Biochemist: The site on this gammaproteobacterial UMP kinase mixes oily and charged side chains along a helix and neighbouring strands. How does a nanobody cover the oily parts without stranding the charges away from water?

The target sequence: MQTRLQRILLKLSGEALQGSEGFGIDASILDRMAQEIKELVELGIQVGVVIGGGNLFRGAGLAKAGMNRVVGDHMGMLATVMNGLAMRDALHRAYVNARLMSAIPLNGVCDTTAGQRRSACCATTA

The starting nanobody, numbered sequentially rather than by an antibody scheme: DVQLVESGGGLVQAGGSLRVSCAASGRLSSISRMGWFRQAPGKEREFVAAILWLVGVTYYADSVKGRFTISRDSAKNTVYLQMNSLKPEDTAVYYCAAREGFGGLRNIAASFYTYWGQGTQVTVSS

Here is the predicted structure of the unmutated complex.
């Protein structure tokens, strides 16, 4: 079979990381997701991952209480970065190379994405 | 352990559509993927489609590509098989199956699936 680079983008909700606590990041779920991604990488597939932040931050209640929308949007973007960092770490622990990029510059934490505003951050495998 | 219950089978005319469902319950933390198999009278059970449990990547038997779609509702722990452009050859008992474990190549053999439903009959009349 001729080798052709295959690329997919996984769009995952942050809530998929929650486990039984209904909030946050469940380590077992995170590690199981990393293993599913590893299987794809071992088939020669390049995998991009976008994860929402709803397990860590939901701005609707704060907006209703008067929070500025831009502040809430930034907090939501930071929540997606937190989930991206967790996923990159889980992938590294599974021996999958991964790079995390964020729309917000976060020097010393992750790289900055150029241009697209479809997500606050994206993790990609090598 | 894991229990799988199929529903939605029935009689449909050739060219028609039908959706079957599989509700999963029990210890779902051990599952890495779910799939659909089918068995026509006098034939061996054959692979139809599969989906990775957490990240949702899908793959299909050549005989159903473009006509069938596997999907999941993670909130309901339910997997669906949407069957369009049905042919009399699609007549079979459709089984939901779940596989444990990670790693290796994409594997379609029924022997690698640990848990099975009771099946739902799909009949396509000419």
């Amino acid at each position: 079979m001729q080798t052709r680079l295959q690329r997919i983008l996984l769009k995952l909700s942050g809530e998929a990381l929650q486990g039984s606590e209904g909030f946050g990041i469940d380590a077992s779920i995170l590690d199981r997701m990393a293993q599913e991604i590893k299987e794809l990488v071992e088939l020669g597939i390049q995998v991009g991952v976008v994860i929402g932040g709803g397990n860590l931050f939901r701005g609707a209640g704060l907006a209703k209480a008067g929070m500025n929308r831009v502040v809430g949007d930034h907090m939501g973007m930071l929540a997606t970065v937190m989930n991206g960092l967790a996923m990159r770490d889980a992938l590294h622990r599974a021996y999958v190379n991964a790079r995390l990029m964020s729309a917000i510059p976060l020097n010393g934490v992750c790289d900055t994405t150029a241009g697209q505003r479809r997500s606050a951050c994206c993790a990609t495998t090598a | 352990d894991v229990q799988l219950v199929e529903s939605g089978g029935g009689l449909v005319q050739a060219g028609g559509s039908l959706r079957v469902s599989c509700a999963a319950s029990g210890r779902l933390s051990s599952i890495s993927r779910m799939g659909w198999f089918r068995q026509a009278p006098g034939k061996e059970r054959e692979f139809v489609a599969a989906i990775l449990w957490l990240v949702g990547v899908t793959y299909y038997a050549d005989s159903v590509k473009g006509r069938f779609t596997i999907s999941r509702d993670s909130a309901k722990n339910t997997v669906y098989l949407q069957m369009n452009s049905l042919k009399p050859e699609d007549t079979a008992v459709y089984y939901c199956a779940a596989r444990e474990g990670f790693g290796g190549l994409r594997n379609i053999a029924a022997s690698f699936y640990t848990y099975w439903g009771q099946g739902t009959q799909v009949t396509v009349s000419s």

Structural biologist: We can compare replacements, always in the nanobody, against the running best. Every structure and outcome here is computed, and none is confirmed by experiment.

Biochemist: Take Ile31Gly + Leu52Ile + Leu105Met. Ile31 in CDR1 grazes target Arg32, Leu52 in CDR2 rests on target Glu36 and Leu40, and Leu105 in CDR3 meets target Leu43. Would ordering this give me a better binder?

Structural biologist: No, a far worse one is predicted, with no reliable placement on the target. Glycine may loosen CDR1, or isoleucine's branching may fit poorly, but the effects are inseparable.

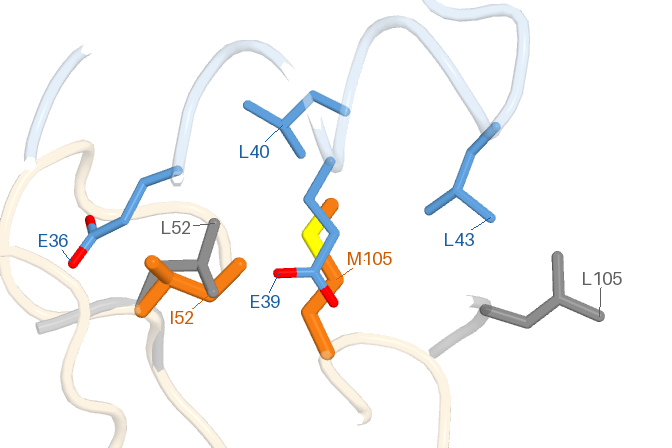
Leu105Met and Leu52Ile overlaid on the earlier pose near target Glu36, Leu40 and Leu43, with old side chains gray, new ones orange and target residues blue. In every panel, a dashed line is a polar contact in that particular model; the text counts only contacts that most of the models share.

Biochemist: In Ile31Thr + Leu54Asp + Asn107Arg, CDR2's Leu54 lies against target Arg32, Met33 and Glu36, its backbone hydrogen-bonding to Glu36. Ile31 skims Arg32, and CDR3's Asn107 has no stable partner. Is the effect on affinity positive, negative or null?

Structural biologist: Strongly negative in the prediction, and the pose is uncertain. An acid beside target Glu36 is one suspect.

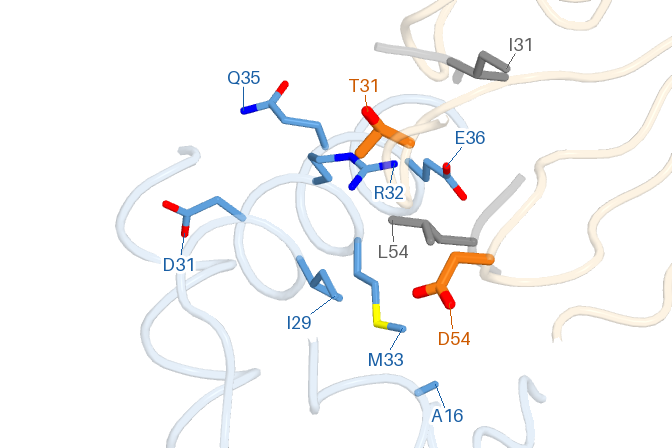
Leu54Asp and Ile31Thr overlaid on the earlier pose near target Arg32, Met33 and Glu36.

Biochemist: Does Leu28Ser + Leu52Phe + Val55Pro hold on more tightly? CDR1's Leu28 brushes target Arg32, and Leu52 covers Glu36 and Leu40. CDR2's Val55 touches target Leu10, Met33 and Glu36, with a backbone hydrogen bond to that glutamate.

Structural biologist: Seemingly not; its modelled grip loosens greatly, and no dependable pose emerges. Proline lacks an amide hydrogen, so it could forfeit that bond.

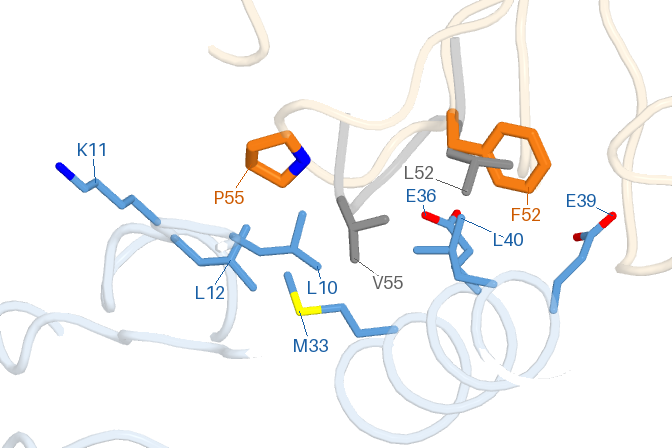
Val55Pro and Leu52Phe overlaid on the earlier pose near target Leu10, Met33, Glu36 and Leu40.

Biochemist: Estimate whether Leu52Phe alone, at that contact with target Glu36 and Leu40, improves, impairs or maintains binding.

Structural biologist: The prediction is that it improves, making this the running best. Phe52 keeps both partners, while binder Val57 reaches target Ile8 and binder Arg99 forms a salt bridge with target Glu39. The broader ring probably covers the patch more fully.

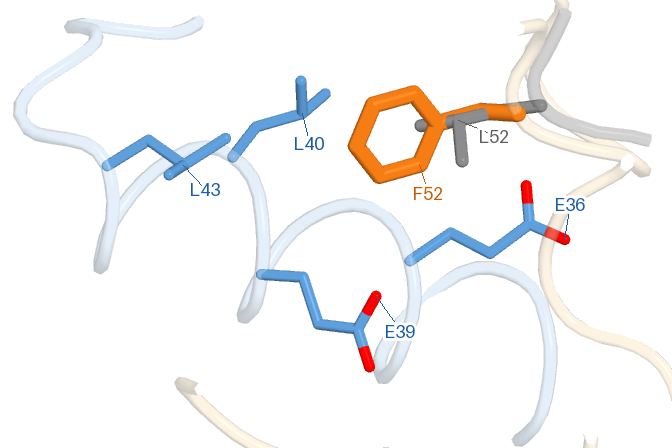
Leu52Phe beside target Glu36, Glu39, Leu40 and Leu43.

Biochemist: Arg33 in CDR1 forms a salt bridge with target Glu39. What happens to binding with Arg33Asn?

Structural biologist: Predicted binding goes down sharply. Asn33 finds no partner, the Arg99 bridge disappears too, and binder Phe102 leaves target Arg32. Short and neutral, asparagine presumably cannot supply the reach or charge that Glu39 favors.

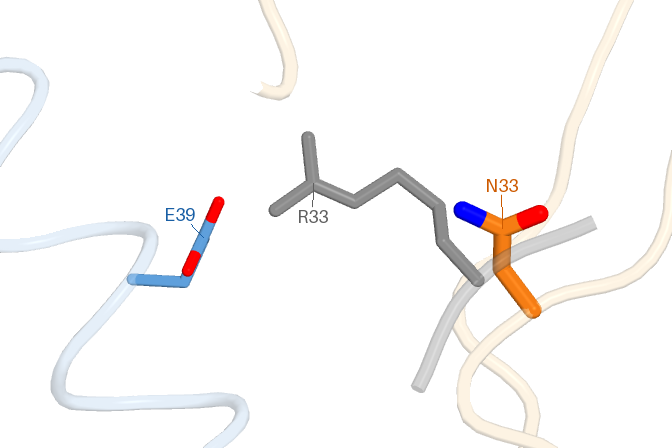
Arg33Asn with target Glu39.

Biochemist: Would Ser29Phe + Arg99Gly + Gly104Phe be a better order? CDR1's Ser29 hydrogen-bonds through its backbone to target Arg32. In CDR3, Arg99 pairs with target Glu39 and Gly104 makes no lasting contact.

Structural biologist: No, it is predicted to be much worse, with no trustworthy pose. Removing one glycine and adding another might reshape CDR3, though nothing isolates the cause.

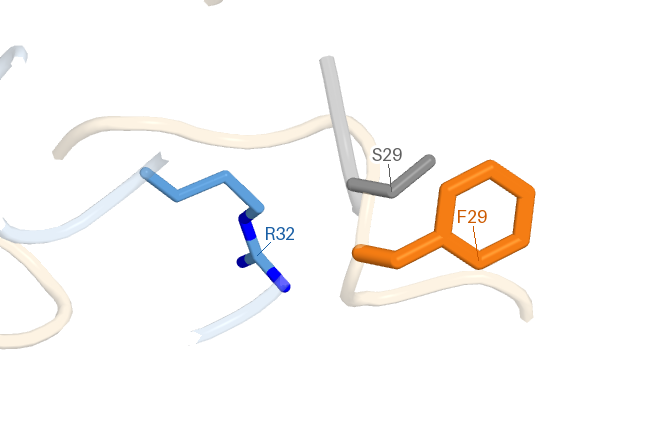
Ser29Phe with target Arg32.

Biochemist: Which way does Arg33Ser + Val55Ile + Val57Ile move affinity? Arg33 pairs with target Glu39, Val55 meets target Leu10, Met33 and Glu36, and CDR2's Val57 lies on target Ile8 and Leu40.

Structural biologist: The computed effect is negative. Ile55 trades Met33 for target Ile37, and Ile57 trades Ile8 for Leu10. Both salt bridges to Glu39 vanish, although the backbones of binder Gly104 and Leu105 now bond to it. Losing Arg33 plausibly contributes, given the asparagine result.

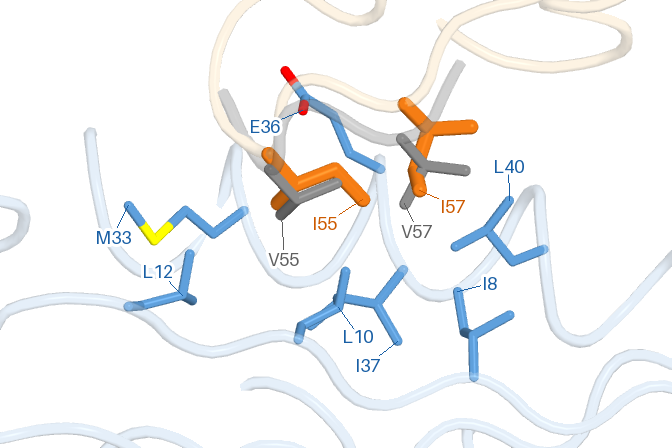
Val55Ile and Val57Ile among target Ile8, Leu10, Met33, Ile37 and Leu40.

Biochemist: Is the hold tighter with Ile31Arg + Ser32Asp + Gly104Glu? Ile31 lightly touches target Arg32 and Glu36, its neighbour Ser32 grazes Glu36, and Gly104 has no steady partner.

Structural biologist: Seemingly not; the predicted grip is far looser and the placement unresolved. Arg31 near target Arg32 and Asp32 near target Glu36 could each meet a like charge.

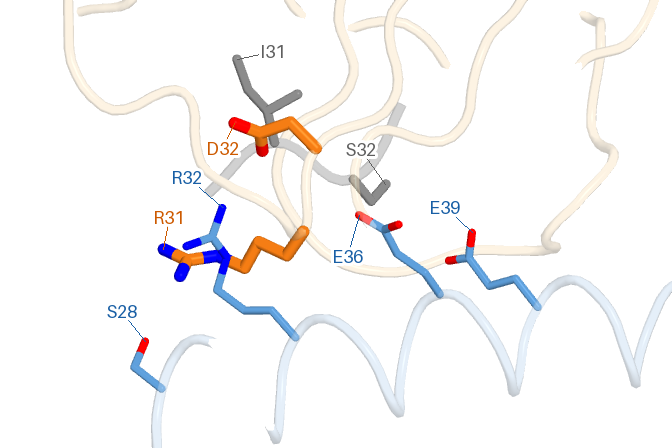
Ile31Arg and Ser32Asp overlaid on the earlier pose near target Arg32, Glu36 and Glu39.

Biochemist: Arg106 in CDR3 has no persistent contact in the running best. What is your estimate for Arg106Met?

Structural biologist: It likely maintains binding, by the prediction, and is not carried forward. Met106 and binder Leu105 settle against target Leu43, while binder Val57 loses target Ile8. The gains and loss may cancel.

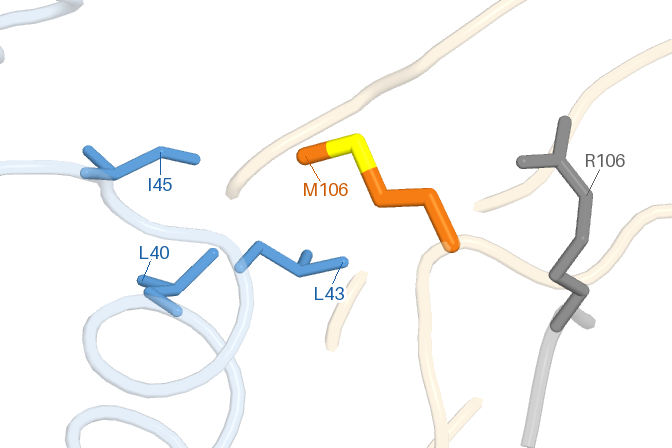
Arg106Met near target Leu40, Leu43 and Ile45, with the old binder overlaid on the new pose.

Biochemist: Thr58Pro + Leu105Tyr + Phe112Glu changes one CDR2 and two CDR3 residues, none now in steady contact. What happens to binding?

Structural biologist: It is predicted to go up, and all three join Phe52 in the running best. Tyr105 just brushes target Leu43, while Pro58 and Glu112 make no stable contact. The contacts don't explain the gain; loop shape might.

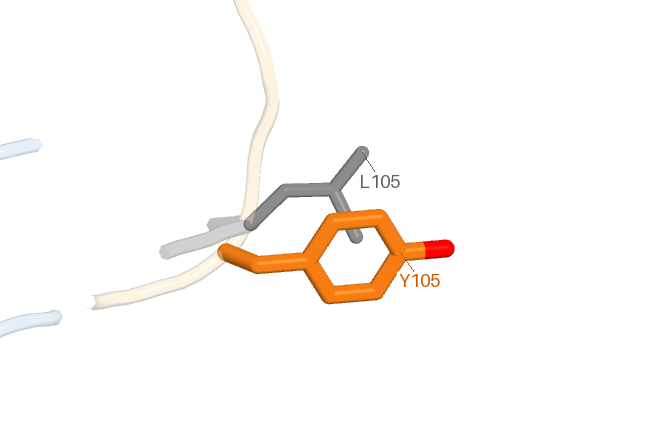
Leu105Tyr, with no target residue close enough to be drawn.

Biochemist: Would Phe52Leu + Leu54Ser + Arg99Leu buy me a better binder? Phe52 now spans target Glu36, Glu39 and Leu40, Leu54 covers target Arg32, Met33 and Glu36, and Arg99 bridges to Glu39.

Structural biologist: No, a far worse one is expected, without a credible pose. It shrinks two nonpolar contacts and removes a charge, so several causes are possible.

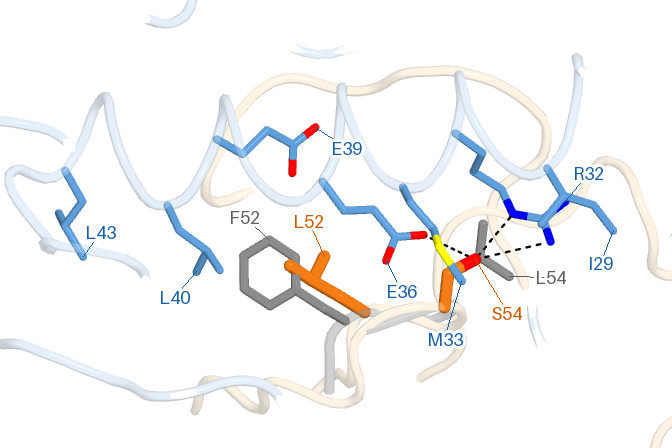
Leu54Ser and Phe52Leu near target Arg32, Met33, Glu36 and Leu40.

Biochemist: Consider Arg33Val + Leu54Pro + Phe102Trp. Arg33 pairs with target Glu39, Leu54 bonds through its backbone to target Glu36, and CDR3's Phe102 lies along target Arg32, Gln35 and Glu36. Positive, negative or null?

Structural biologist: Heavily negative, as computed, and no pose is convincing. Valine cannot form the salt bridge, nor proline donate a backbone hydrogen bond. Either could suffice, so tryptophan cannot be judged.

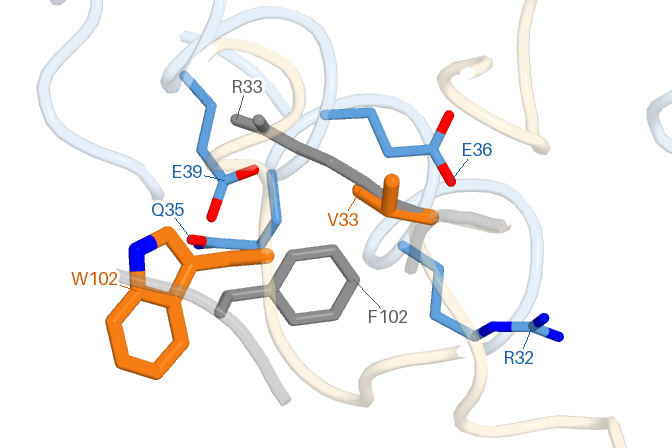
Phe102Trp and Arg33Val overlaid on the earlier pose near target Arg32, Gln35, Glu36 and Glu39.

Biochemist: Does Leu54Asp by itself tighten the hold, replacing the leucine against target Arg32, Met33 and Glu36?

Structural biologist: Seemingly not; the modelled grip loosens greatly. Asp54 keeps the backbone bond and gains a salt bridge to Arg32, but loses Met33 and puts negative charge beside Glu36. Repulsion and lost nonpolar contact probably outweigh the new bridge.

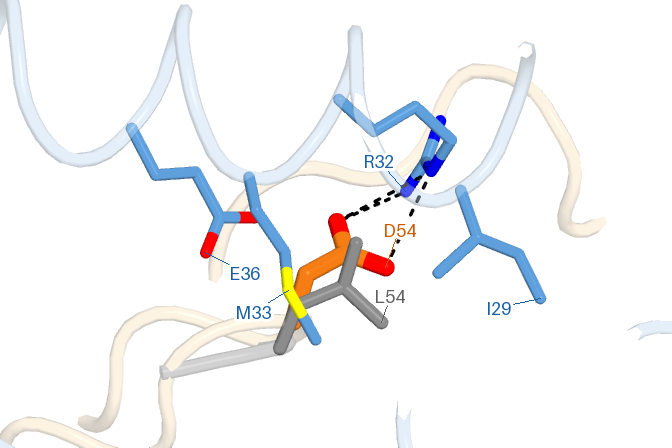
Leu54Asp among target Ile29, Arg32, Met33 and Glu36.

Biochemist: Estimate Leu54Ser, then, which puts a neutral side chain in place of that same leucine.

Structural biologist: It is predicted to impair binding severely. Ser54 touches target Met33, keeps the backbone bond and adds a hydrogen bond to target Glu36, but no longer packs against Arg32 or Glu36. Charge therefore seems only part of the problem: the position probably needs nonpolar bulk.

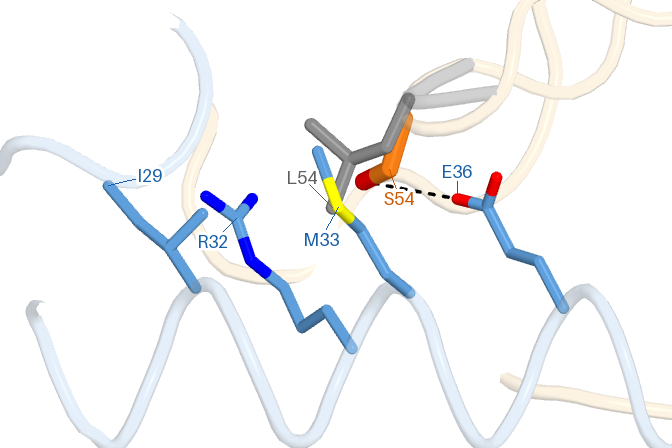
Leu54Ser among target Ile29, Arg32, Met33 and Glu36.

Biochemist: What happens with Phe52Leu + Leu54Ile + Thr114Ser? Phe52 covers target Glu36, Glu39 and Leu40, Leu54 has the same partners as before, and CDR3's Thr114 has none.

Structural biologist: Computed binding goes far down. Ile54 retains leucine's partners, but Leu52 misses Glu39 and the Arg99 bridge breaks. Giving up the ring plausibly costs something; isoleucine's branching may too, but it isn't isolated.

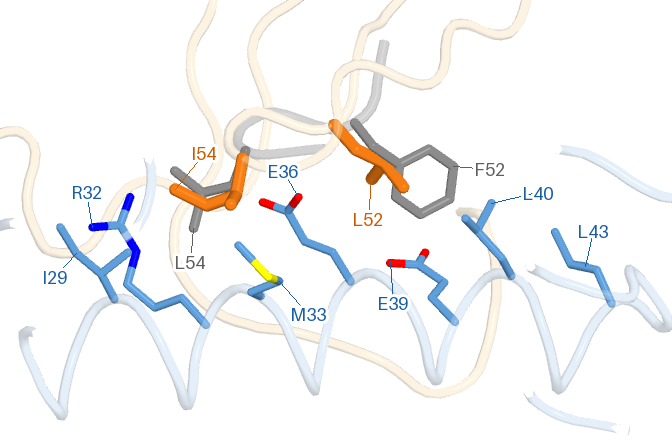
Leu54Ile and Phe52Leu near target Met33, Glu36, Glu39 and Leu40.

Biochemist: Would ordering Ser29Tyr + Phe102Arg + Arg106Lys do better? Ser29's backbone bonds to target Arg32, Phe102 lines target Arg32, Gln35 and Glu36, and Arg106 now rests on target Leu43.

Structural biologist: No, the predicted binder is worse. Tyr29 keeps the backbone bond, and Lys106 leaves Leu43. Arg102 swaps the ring's packing for a backbone bond to target Glu39, which loses binder Arg99 and Gly103 but gains binder Ser32. Reduced cover of the helix may be responsible.

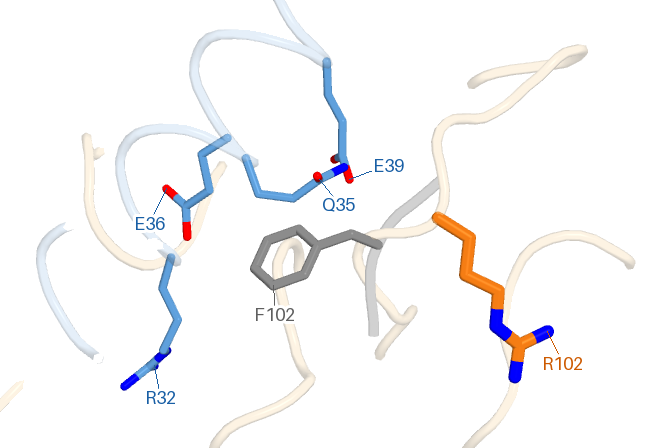
Phe102Arg near target Arg32, Gln35, Glu36 and Glu39.

Biochemist: What is the effect of Phe52Tyr + Leu54His + Arg99Ile? Phe52 lies over target Glu36, Glu39 and Leu40, Leu54 over target Arg32, Met33 and Glu36, and Arg99 pairs with Glu39.

Structural biologist: Strongly negative in the model. Tyr52 and His54 keep those partners, and His54 adds a hydrogen bond to Glu36, but Ile99 and binder Gly103 lose Glu39. Polarity at 54 may again be costly, though the other replacements confound that reading.

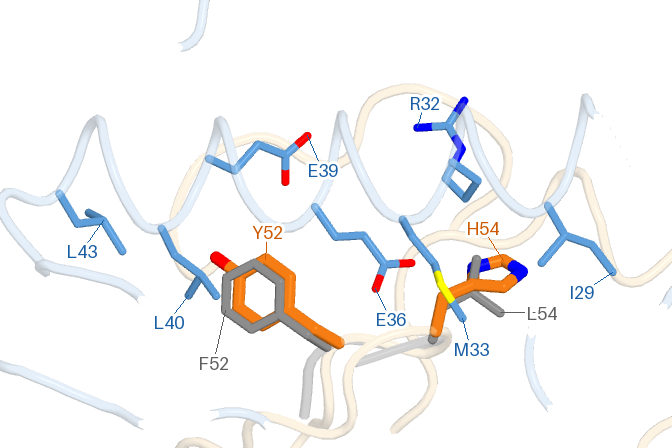
Leu54His and Phe52Tyr near target Arg32, Met33, Glu36, Glu39 and Leu40.

Biochemist: Does Arg106Met + Asn107Thr + Ile108Thr hold on more tightly? Arg106 touches target Leu43, and the other two CDR3 residues have no regular partners.

Structural biologist: Seemingly yes, by the prediction, so it becomes the running best. Met106 keeps Leu43, and neither threonine makes steady contact. Binder Tyr105 now packs against Leu43 and bonds through its backbone to target Glu39, while binder Val55 reaches target Ile37. Phe52 and Arg99 both lose Glu39. CDR3 may settle differently, but since Arg106Met alone was neutral in an earlier background, no single replacement earns the credit.

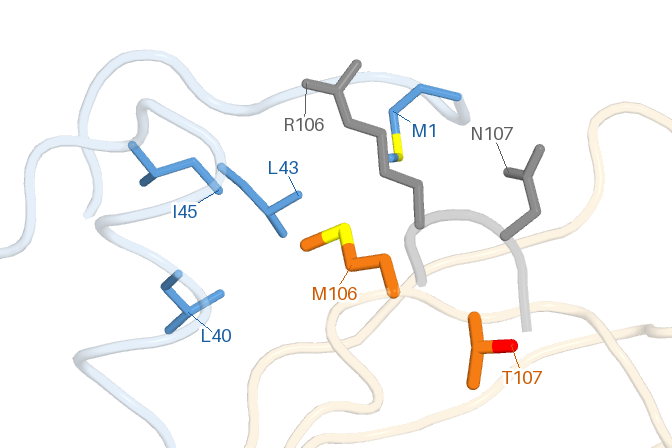
Arg106Met and Asn107Thr near target Leu40, Leu43 and Ile45, with the old binder overlaid on the new pose.

Biochemist: Which design is best overall?

Structural biologist: That one, carrying Leu52Phe + Thr58Pro + Leu105Tyr + Arg106Met + Asn107Thr + Ile108Thr + Phe112Glu. Its modelled interface is confident, and it is predicted to bind far better than the start.

Its sequence: DVQLVESGGGLVQAGGSLRVSCAASGRLSSISRMGWFRQAPGKEREFVAAIFWLVGVPYYADSVKGRFTISRDSAKNTVYLQMNSLKPEDTAVYYCAAREGFGGYMTTAASEYTYWGQGTQVTVSS

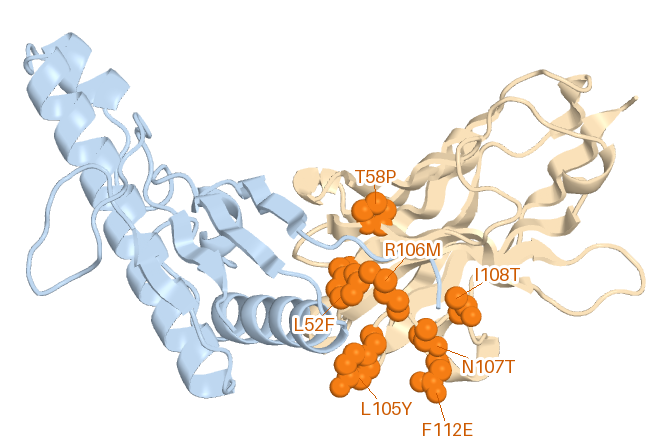
The final complex, with the target pale blue, the binder pale orange and side chains that differ from the start as orange spheres.

Biochemist: So what does this target want from a binder?

Structural biologist: The predictions favor a nonpolar CDR2: an aromatic Phe52 over target Glu36 and Leu40, Leu54 against target Arg32 and Met33, and Val55 and Val57 reaching target Leu10, Ile37 and Leu40. In CDR3, Phe102 covers target Arg32 and Gln35, Tyr105 and Met106 cover target Leu43, and Tyr105 hydrogen-bonds to target Glu42.

The target's charges are met largely by binder backbone: residues 28 and 29 bond to Arg32, 53 to 55 to Glu36, and 103 to 105 to Glu39. Binder Arg33 supplies the favored salt bridge to Glu39, whereas Arg99's appears dispensable.

The predictions argue against removing Arg33 or putting small polar or acidic side chains at 54. Less certainly, they disfavor proline at 54 or 55 and new charges placed beside like ones. An extra polar bond does not appear to repay lost nonpolar packing here.